Side-chain replacements in a minibinder against a GntR-type domain

This site asks a binder to cover exposed hydrophobic side chains while accommodating the arginines beside them and the polar backbone groups nearby. Burying a greasy surface is generally favorable, but burying a charge or a hydrogen-bonding group without a partner is costly. The target is an HTH gntR-type domain-containing protein from Actinocatenispora, and the sequence used may be a single domain of it. Every structure and binding effect described here comes from computation, and none from measurement.

Target sequence: MCVAMLSGMEIRHGGPVPVWKQVADDIARRIKAGEFHKDDAIPSQTAMRQEYGIAIMTARRVIRDLQERELVYTVTGRGSYVRG

Starting sequence of the 93-residue minibinder: SREEQDARELIEYAEILYYIVEQKLGAEQRERVERAIRAVMASGLSQREKAQRIYRIFASSHRKLAKVLPPDSYELKMLLLILQAIRQMIRRA

Computed backbone of the complex, before any changes:
Amino acid sequence: MCVAMLSGMEIRHGGPVPVWKQVADDIARRIKAGEFHKDDAIPSQTAMRQEYGIAIMTARRVIRDLQERELVYTVTGRGSYVRG
Amino acid sequence: SREEQDARELIEYAEILYYIVEQKLGAEQRERVERAIRAVMASGLSQREKAQRIYRIFASSHRKLAKVLPPDSYELKMLLLILQAIRQMIRRA
């Protein structure tokens, strides 16, 4: 409950949409809304865990989804960044 | 609680597995895996026993996927990391 308030969204558990998809869609919305500029870092896996209250491997799946959508790129050892 | 957090994590990991299995092995295989996991989660087993059973289901799925995917694929790497996370969960339980 209180974890969803940190992100400004409410994650729905046990429904038809996977948690990783809900979080990926929220971060995509934030990118599209201009919260992050080209080459800005998106939240790290640890930050996603804190902000959204999700498991660390869920955060990794989120990053993969954003990469597949061509919204971010990952620099090994540094993080994931908005693709211009 | 710790047990509630672990159960949520197992469900989150299962959602990832369902997606991979459906994409690579088909809907029938995903339905079988989903039924097995849901039965474990609904059982009267302890949280440690649930995690042990879930671990074995993920390991079996990984072996099946390894027959049709390259060893360096994202899917196999992700599943190996999830297996490690579940093993650590079992050790803590």

The binder uses its first and fourth helices. The first runs past the target's loop residues H13, P18, I54 and A55 and helical residues V19, W20, M57, T58 and R61. The fourth lies against the target's M57, R60, R61 and R64. All replacements are in the binder, and each variant is compared with the parent sequence, meaning the best design up to that point.

With I16V, in the first helix, predicted affinity falls sharply. Valine still rests against the target's R61, as isoleucine does, so no lost contact accounts for the drop. Removing a methylene may loosen the fit against the arginine's hydrocarbon stem. The parent keeps I16.

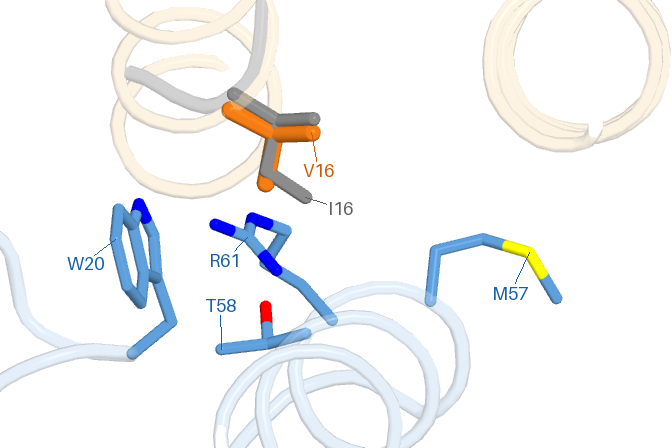
Close-up of I16V with target W20, M57, T58 and R61, showing the old side chain in gray, the new one in orange and the target's residues in blue. These views use one predicted model apiece and draw its polar contacts as dashes; only those that persist from model to model count as bonds in the text.

Q5R+E12I+I16K is predicted to be severely damaging, and the variant cannot be placed reliably on the target. Binder Q5 has no lasting contact to lose, but E12 hydrogen-bonds to the target's T58 and A55 backbone while lying against V19 and I54. Isoleucine cannot make those bonds, and lysine at 16 would bring a positive charge toward target R61. Either could contribute, and the variant is dropped.

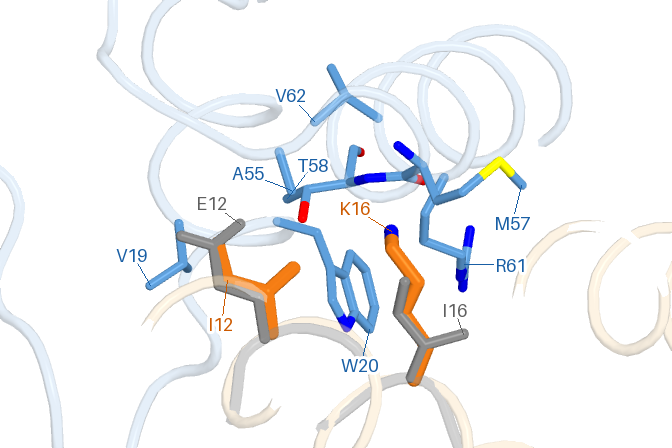
E12I and I16K, laid onto the earlier design's pose, with target V19, W20, A55, M57, T58, R61 and V62.

E12L+Y13N+Y74F underperforms badly in silico, and its binding mode is uncertain. Leucine removes the hydrogen-bonding group at 12, and asparagine removes the ring that covers the target's A55 and M57. Position 74, in the fourth helix beside target R64, loses only a hydroxyl. The first two changes look more disruptive chemically, though none is isolated and none is kept.

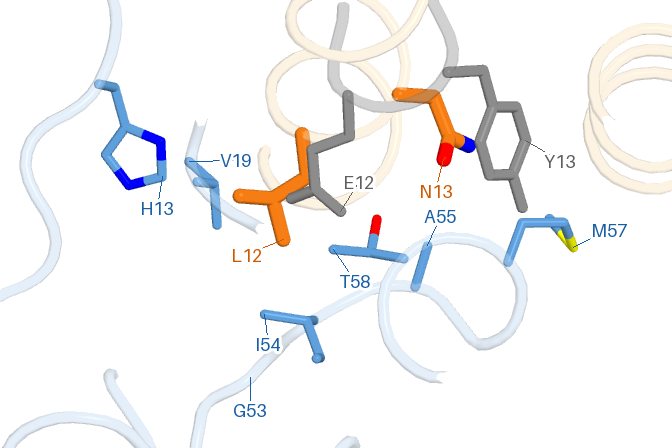
E12L and Y13N among target H13, V19, G53, I54, A55, M57 and T58.

For E12Y+Y13D+Y74L, predicted affinity drops steeply and no dependable complex emerges. Tyrosine can form hydrogen bonds, but its bulky ring is unlikely to reproduce the geometry of binder E12. Aspartate would put a charge against the target's nonpolar A55 and M57, and leucine takes away the aromatic face beside target R64. The parent is unchanged.

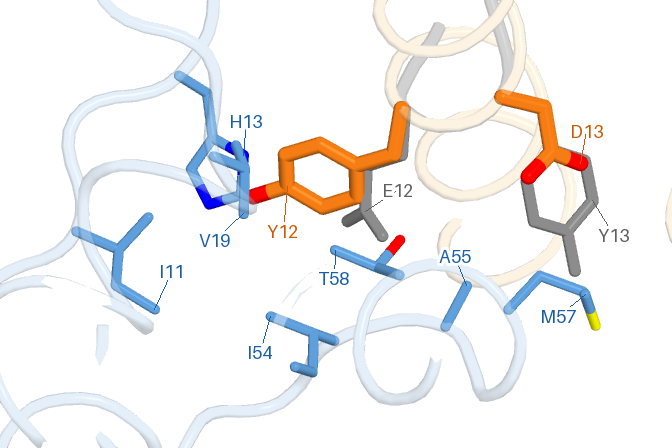
E12Y and Y13D, laid onto the earlier design's pose, with target I11, H13, V19, I54, A55, M57 and T58.

E9W+I16N underperforms the parent in silico and is set aside. Tryptophan still touches the target's R49 and A55 but gives up the salt bridge to R49, while asparagine stays against R61. Binder E12 gains a hydrogen bond to target H13 and binder Y19 gains one to R61, whereas binder L81 loses touch with R60. New hydrogen bonds evidently need not mean a net gain. The penalty is milder than for I16V, which the contacts do not explain.

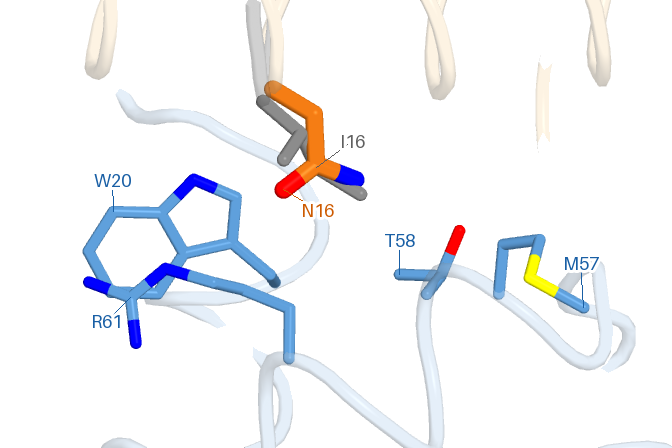
I16N beside target W20, M57, T58 and R61.

Y13R on its own is predicted to be highly damaging, leaving the binder without a credible placement. The parent's tyrosine lays a flat ring over the target's A55 and M57. A flexible, charged arginine probably covers this patch poorly, and it adds positive charge near an arginine-rich helix. Y13 stays.

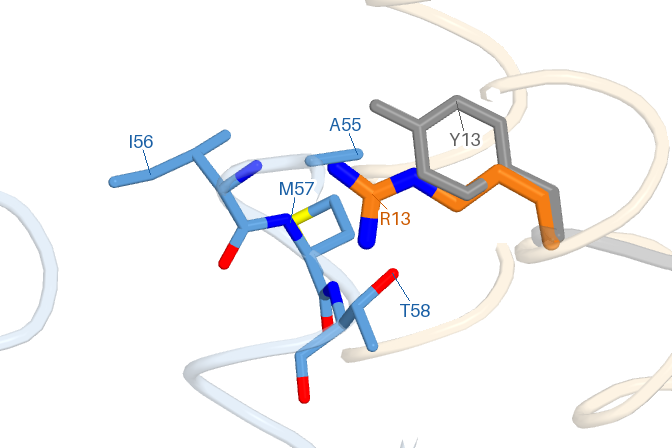
Y13R, laid onto the earlier design's pose, with target A55, I56, M57 and T58.

Y13F+E15V+Y74Q brings a large fall in predicted affinity, with no trustworthy model of the complex. Binder E15 touches the target's P18 and hydrogen-bonds to the V19 backbone, a bond that a valine side chain cannot make. Glutamine removes the ring beside target R64, whereas phenylalanine preserves the one at 13. The variant is discarded, but it says little about any one replacement.

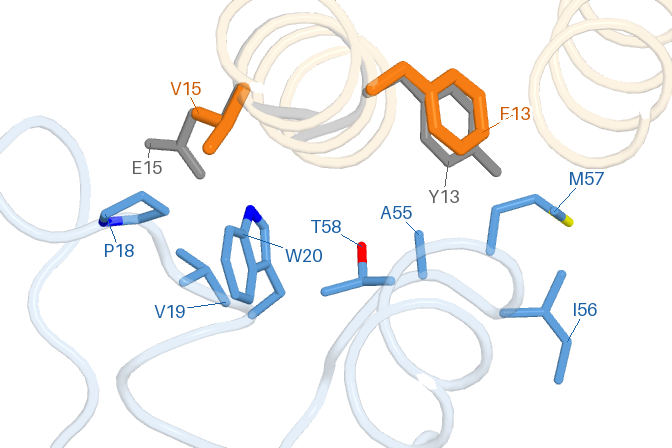
E15V and Y13F, laid onto the earlier design's pose, with target P18, V19, W20, A55, I56, M57 and T58.

Y13R+I16L performs far below the parent in silico, and where it would sit is unclear. Since Y13R does comparable harm alone, the result cannot tell us whether leucine suits the spot against target R61. Neither replacement is carried forward.

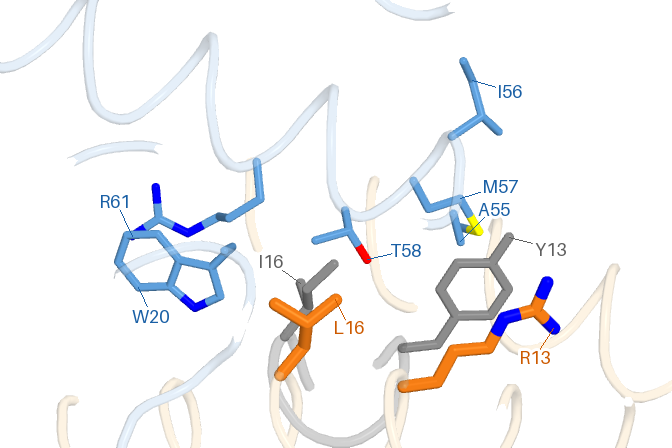
I16L and Y13R with target W20, A55, I56, M57, T58 and R61.

With Y74F+L81E, both in the fourth helix, predicted affinity rises. Phenylalanine keeps the contact with the target's R64. Binder L81 rests against target M57 and R60, and glutamate preserves the M57 contact while forming a salt bridge with R60. That charge pairing is a plausible source of the gain, although the two replacements are not tested apart. Both enter the parent sequence.

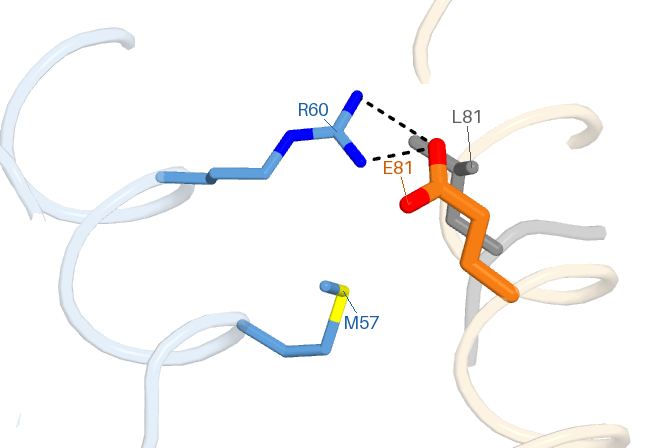
L81E next to target M57 and R60.

E15D is predicted to be advantageous and joins the parent. Aspartate keeps both the contact with the target's P18 and the hydrogen bond to the V19 backbone. Binder I11 and E12 now reach target H13, E12 with a hydrogen bond, while binder Y13 slips off A55. The shorter side chain may draw this part of the helix closer to the target's loop, and it has less flexibility to lose on binding.

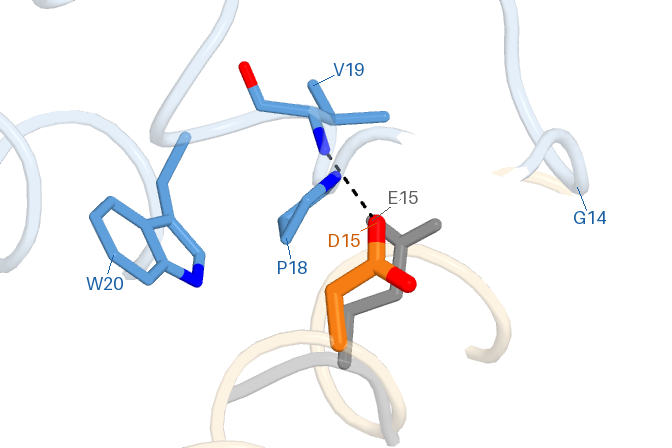
E15D with target G14, P18, V19 and W20.

Under E12V, predicted affinity plunges and the model no longer settles on a binding mode. In the parent, E12 hydrogen-bonds to the target's H13, T58 and A55 backbone, and lies against V19 and I54. Valine offers neither the reach nor the oxygen atoms. This single replacement suggests that the earlier changes at 12 could have been harmful by themselves. E12 is retained.

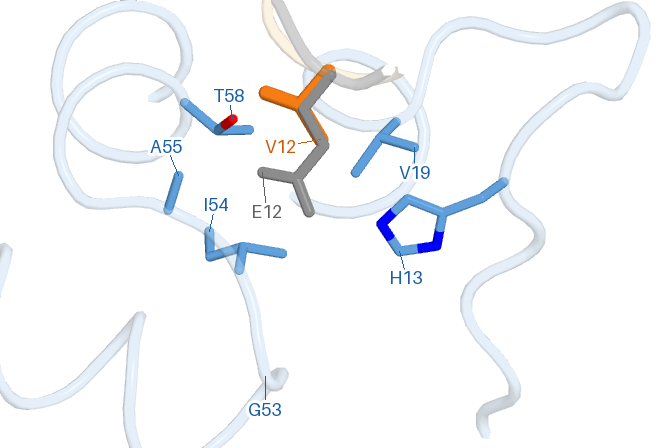
E12V, laid onto the earlier design's pose, with target H13, V19, G53, I54, A55 and T58.

E9F+E12S is predicted to be damaging and is not adopted. Binder E9 by now only grazes the target's A55, and phenylalanine makes fuller contact with I54 and A55, while binder Y13 shifts from M57 to A55. Serine keeps the T58 hydrogen bond and the V19 contact but loses H13, I54 and the A55 backbone. Retaining some of glutamate's polar role may be why this variant suffers less than E12V, though F9 could also help.

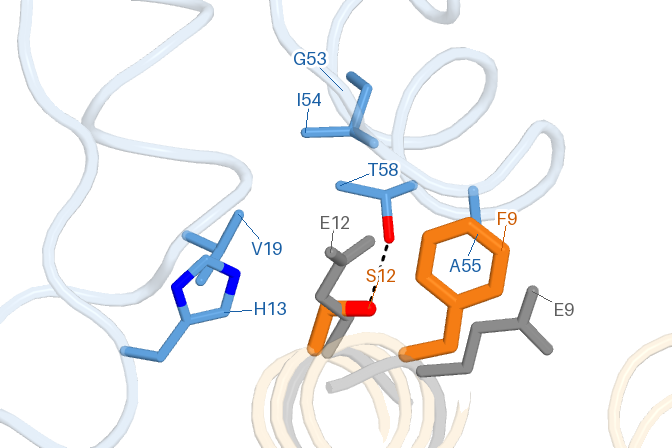
E12S and E9F with target H13, V19, G53, I54, A55 and T58.

R8Q, in the first helix, lowers predicted affinity. Both side chains lie against the target's H13, so the contacts leave the result unexplained. Arginine's longer chain and flat guanidinium group may cover the histidine ring better. The parent keeps R8.

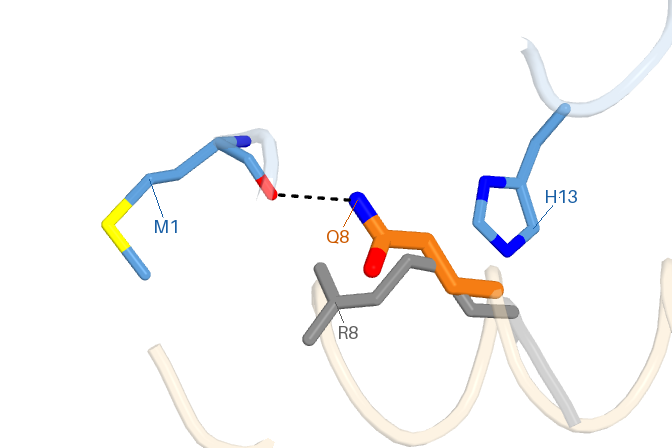
R8Q with target M1 and H13.

E9D+Y13F+M78L outperforms the parent in silico. Aspartate at 9 only brushes the target's A55, as glutamate does. Phenylalanine at 13 covers both A55 and M57, where the parent's tyrosine reaches only M57. Leucine at 78, in the fourth helix, keeps target M57 and R60 but lets go of R61. A better hydrophobic fit around M57 is a reasonable inference, though no single replacement can be credited. All three are carried forward, so Y13F, earlier part of a rejected variant, is acceptable in this company.

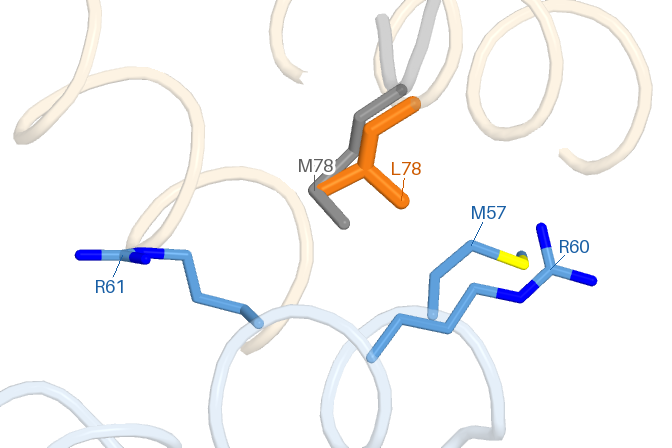
M78L against target M57, R60 and R61.

D15N causes a steep decline in predicted affinity. Asparagine still touches the target's P18 but loses the hydrogen bond to the V19 backbone, and binder I11 and E12 lose their hold on target H13. Asparagine is nearly the same size as aspartate, which points to the charged carboxylate, a stronger hydrogen-bond acceptor, as the feature that matters. D15 remains.

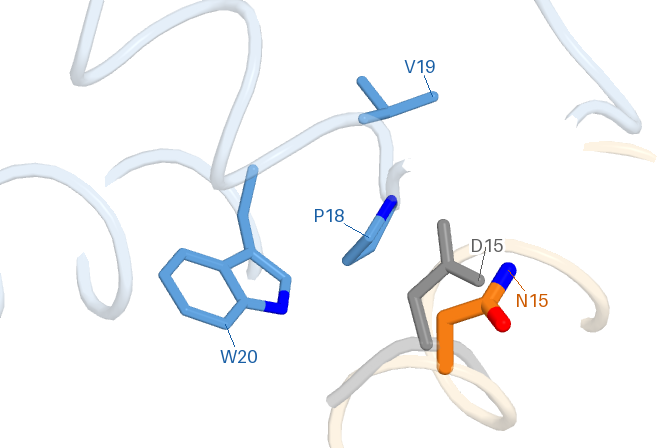
D15N with target P18, V19 and W20.

D15E+I16R+E81L is predicted to be very damaging, and no reliable arrangement of the complex is found. Two replacements restore starting residues, reversing the shortening at 15 and removing the salt bridge to target R60. The starting design is modelled in place with both, so suspicion falls on arginine at 16, which would crowd and repel the target's R61. The parent stands.

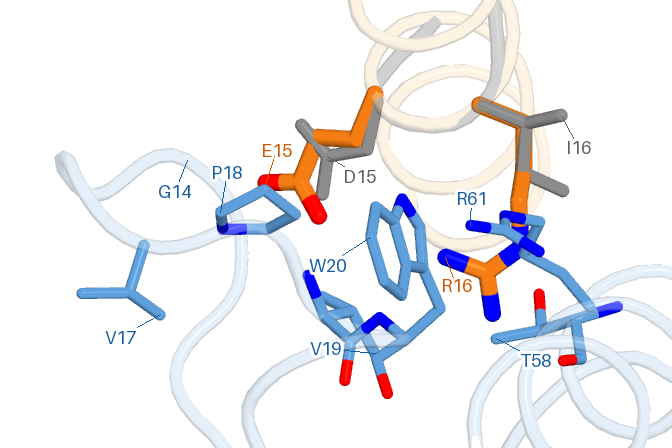
I16R and D15E, laid onto the earlier design's pose, with target G14, V17, P18, V19, W20, T58 and R61.

I11N+F74Q+A85R falls well short of the parent in silico and is rejected. Asparagine at 11 loses the target's H13, glutamine at 74 stays against R64, and arginine at 85, like alanine, hardly reaches M57. Binder E75 gains a salt bridge to target R64 and binder L78 touches R61. However, binder E12 loses H13, and binder D15 loses its bond to the V19 backbone. These first-helix losses probably outweigh the gains, though their cause is not isolated.

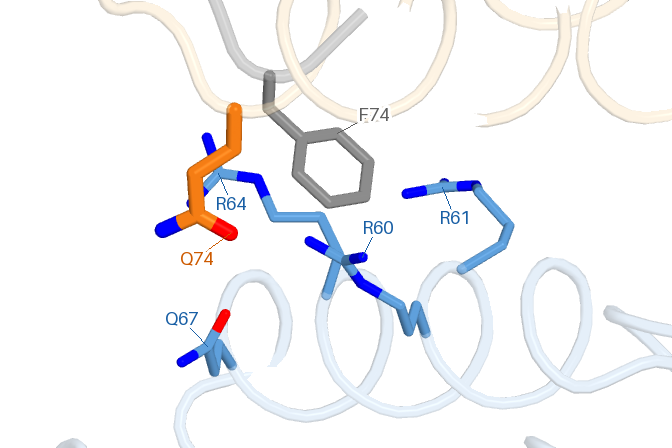
F74Q with target R60, R61, R64 and Q67.

The best design overall carries E9D+Y13F+E15D+Y74F+M78L+L81E. Its predicted affinity is far above that of the starting design, and its interface is modelled with confidence.

Final sequence: SREEQDARDLIEFADILYYIVEQKLGAEQRERVERAIRAVMASGLSQREKAQRIYRIFASSHRKLAKVLPPDSFELKLLLEILQAIRQMIRRA

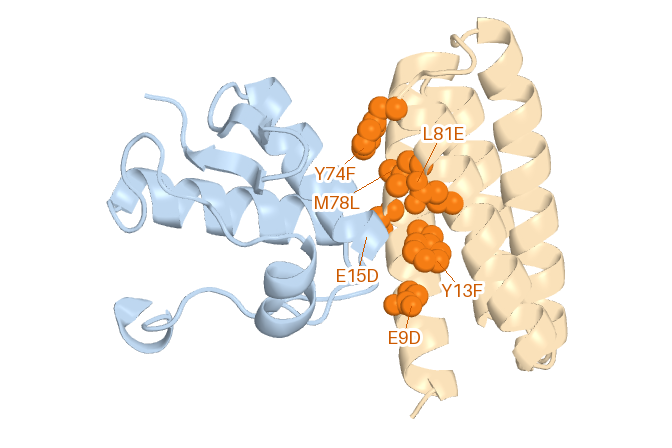
The whole final complex, with the target in pale blue, the binder in pale orange and the side chains that differ from the start as orange spheres.

Against this target, the predictions favor two acidic anchors on the binder's first helix. Glutamate at 12 bonds to the target's H13, T58 and A55 backbone, and a carboxylate at 15, preferably aspartate, meets the V19 backbone. Beside them, arginine at 8 and isoleucine at 11 lie against target H13.

The best model surrounds the target's M57 with binder F13, L78 and I82, places isoleucine at 16 against target R61, and pairs glutamate at 81 with target R60. Binder Y19, which is never varied, covers target W20 and R61, while binder F74 rests on target R64. Support for F13, F74, L78 and E81 comes from combined replacements, so their individual worth is uncertain.

The predictions argue against hydrophobic residues at binder position 12, loss of the charge at 15, arginine at 13, glutamine at 8 and valine at 16, and less directly against a positive charge at 16. Even a conservative replacement can carry a large predicted cost at this site.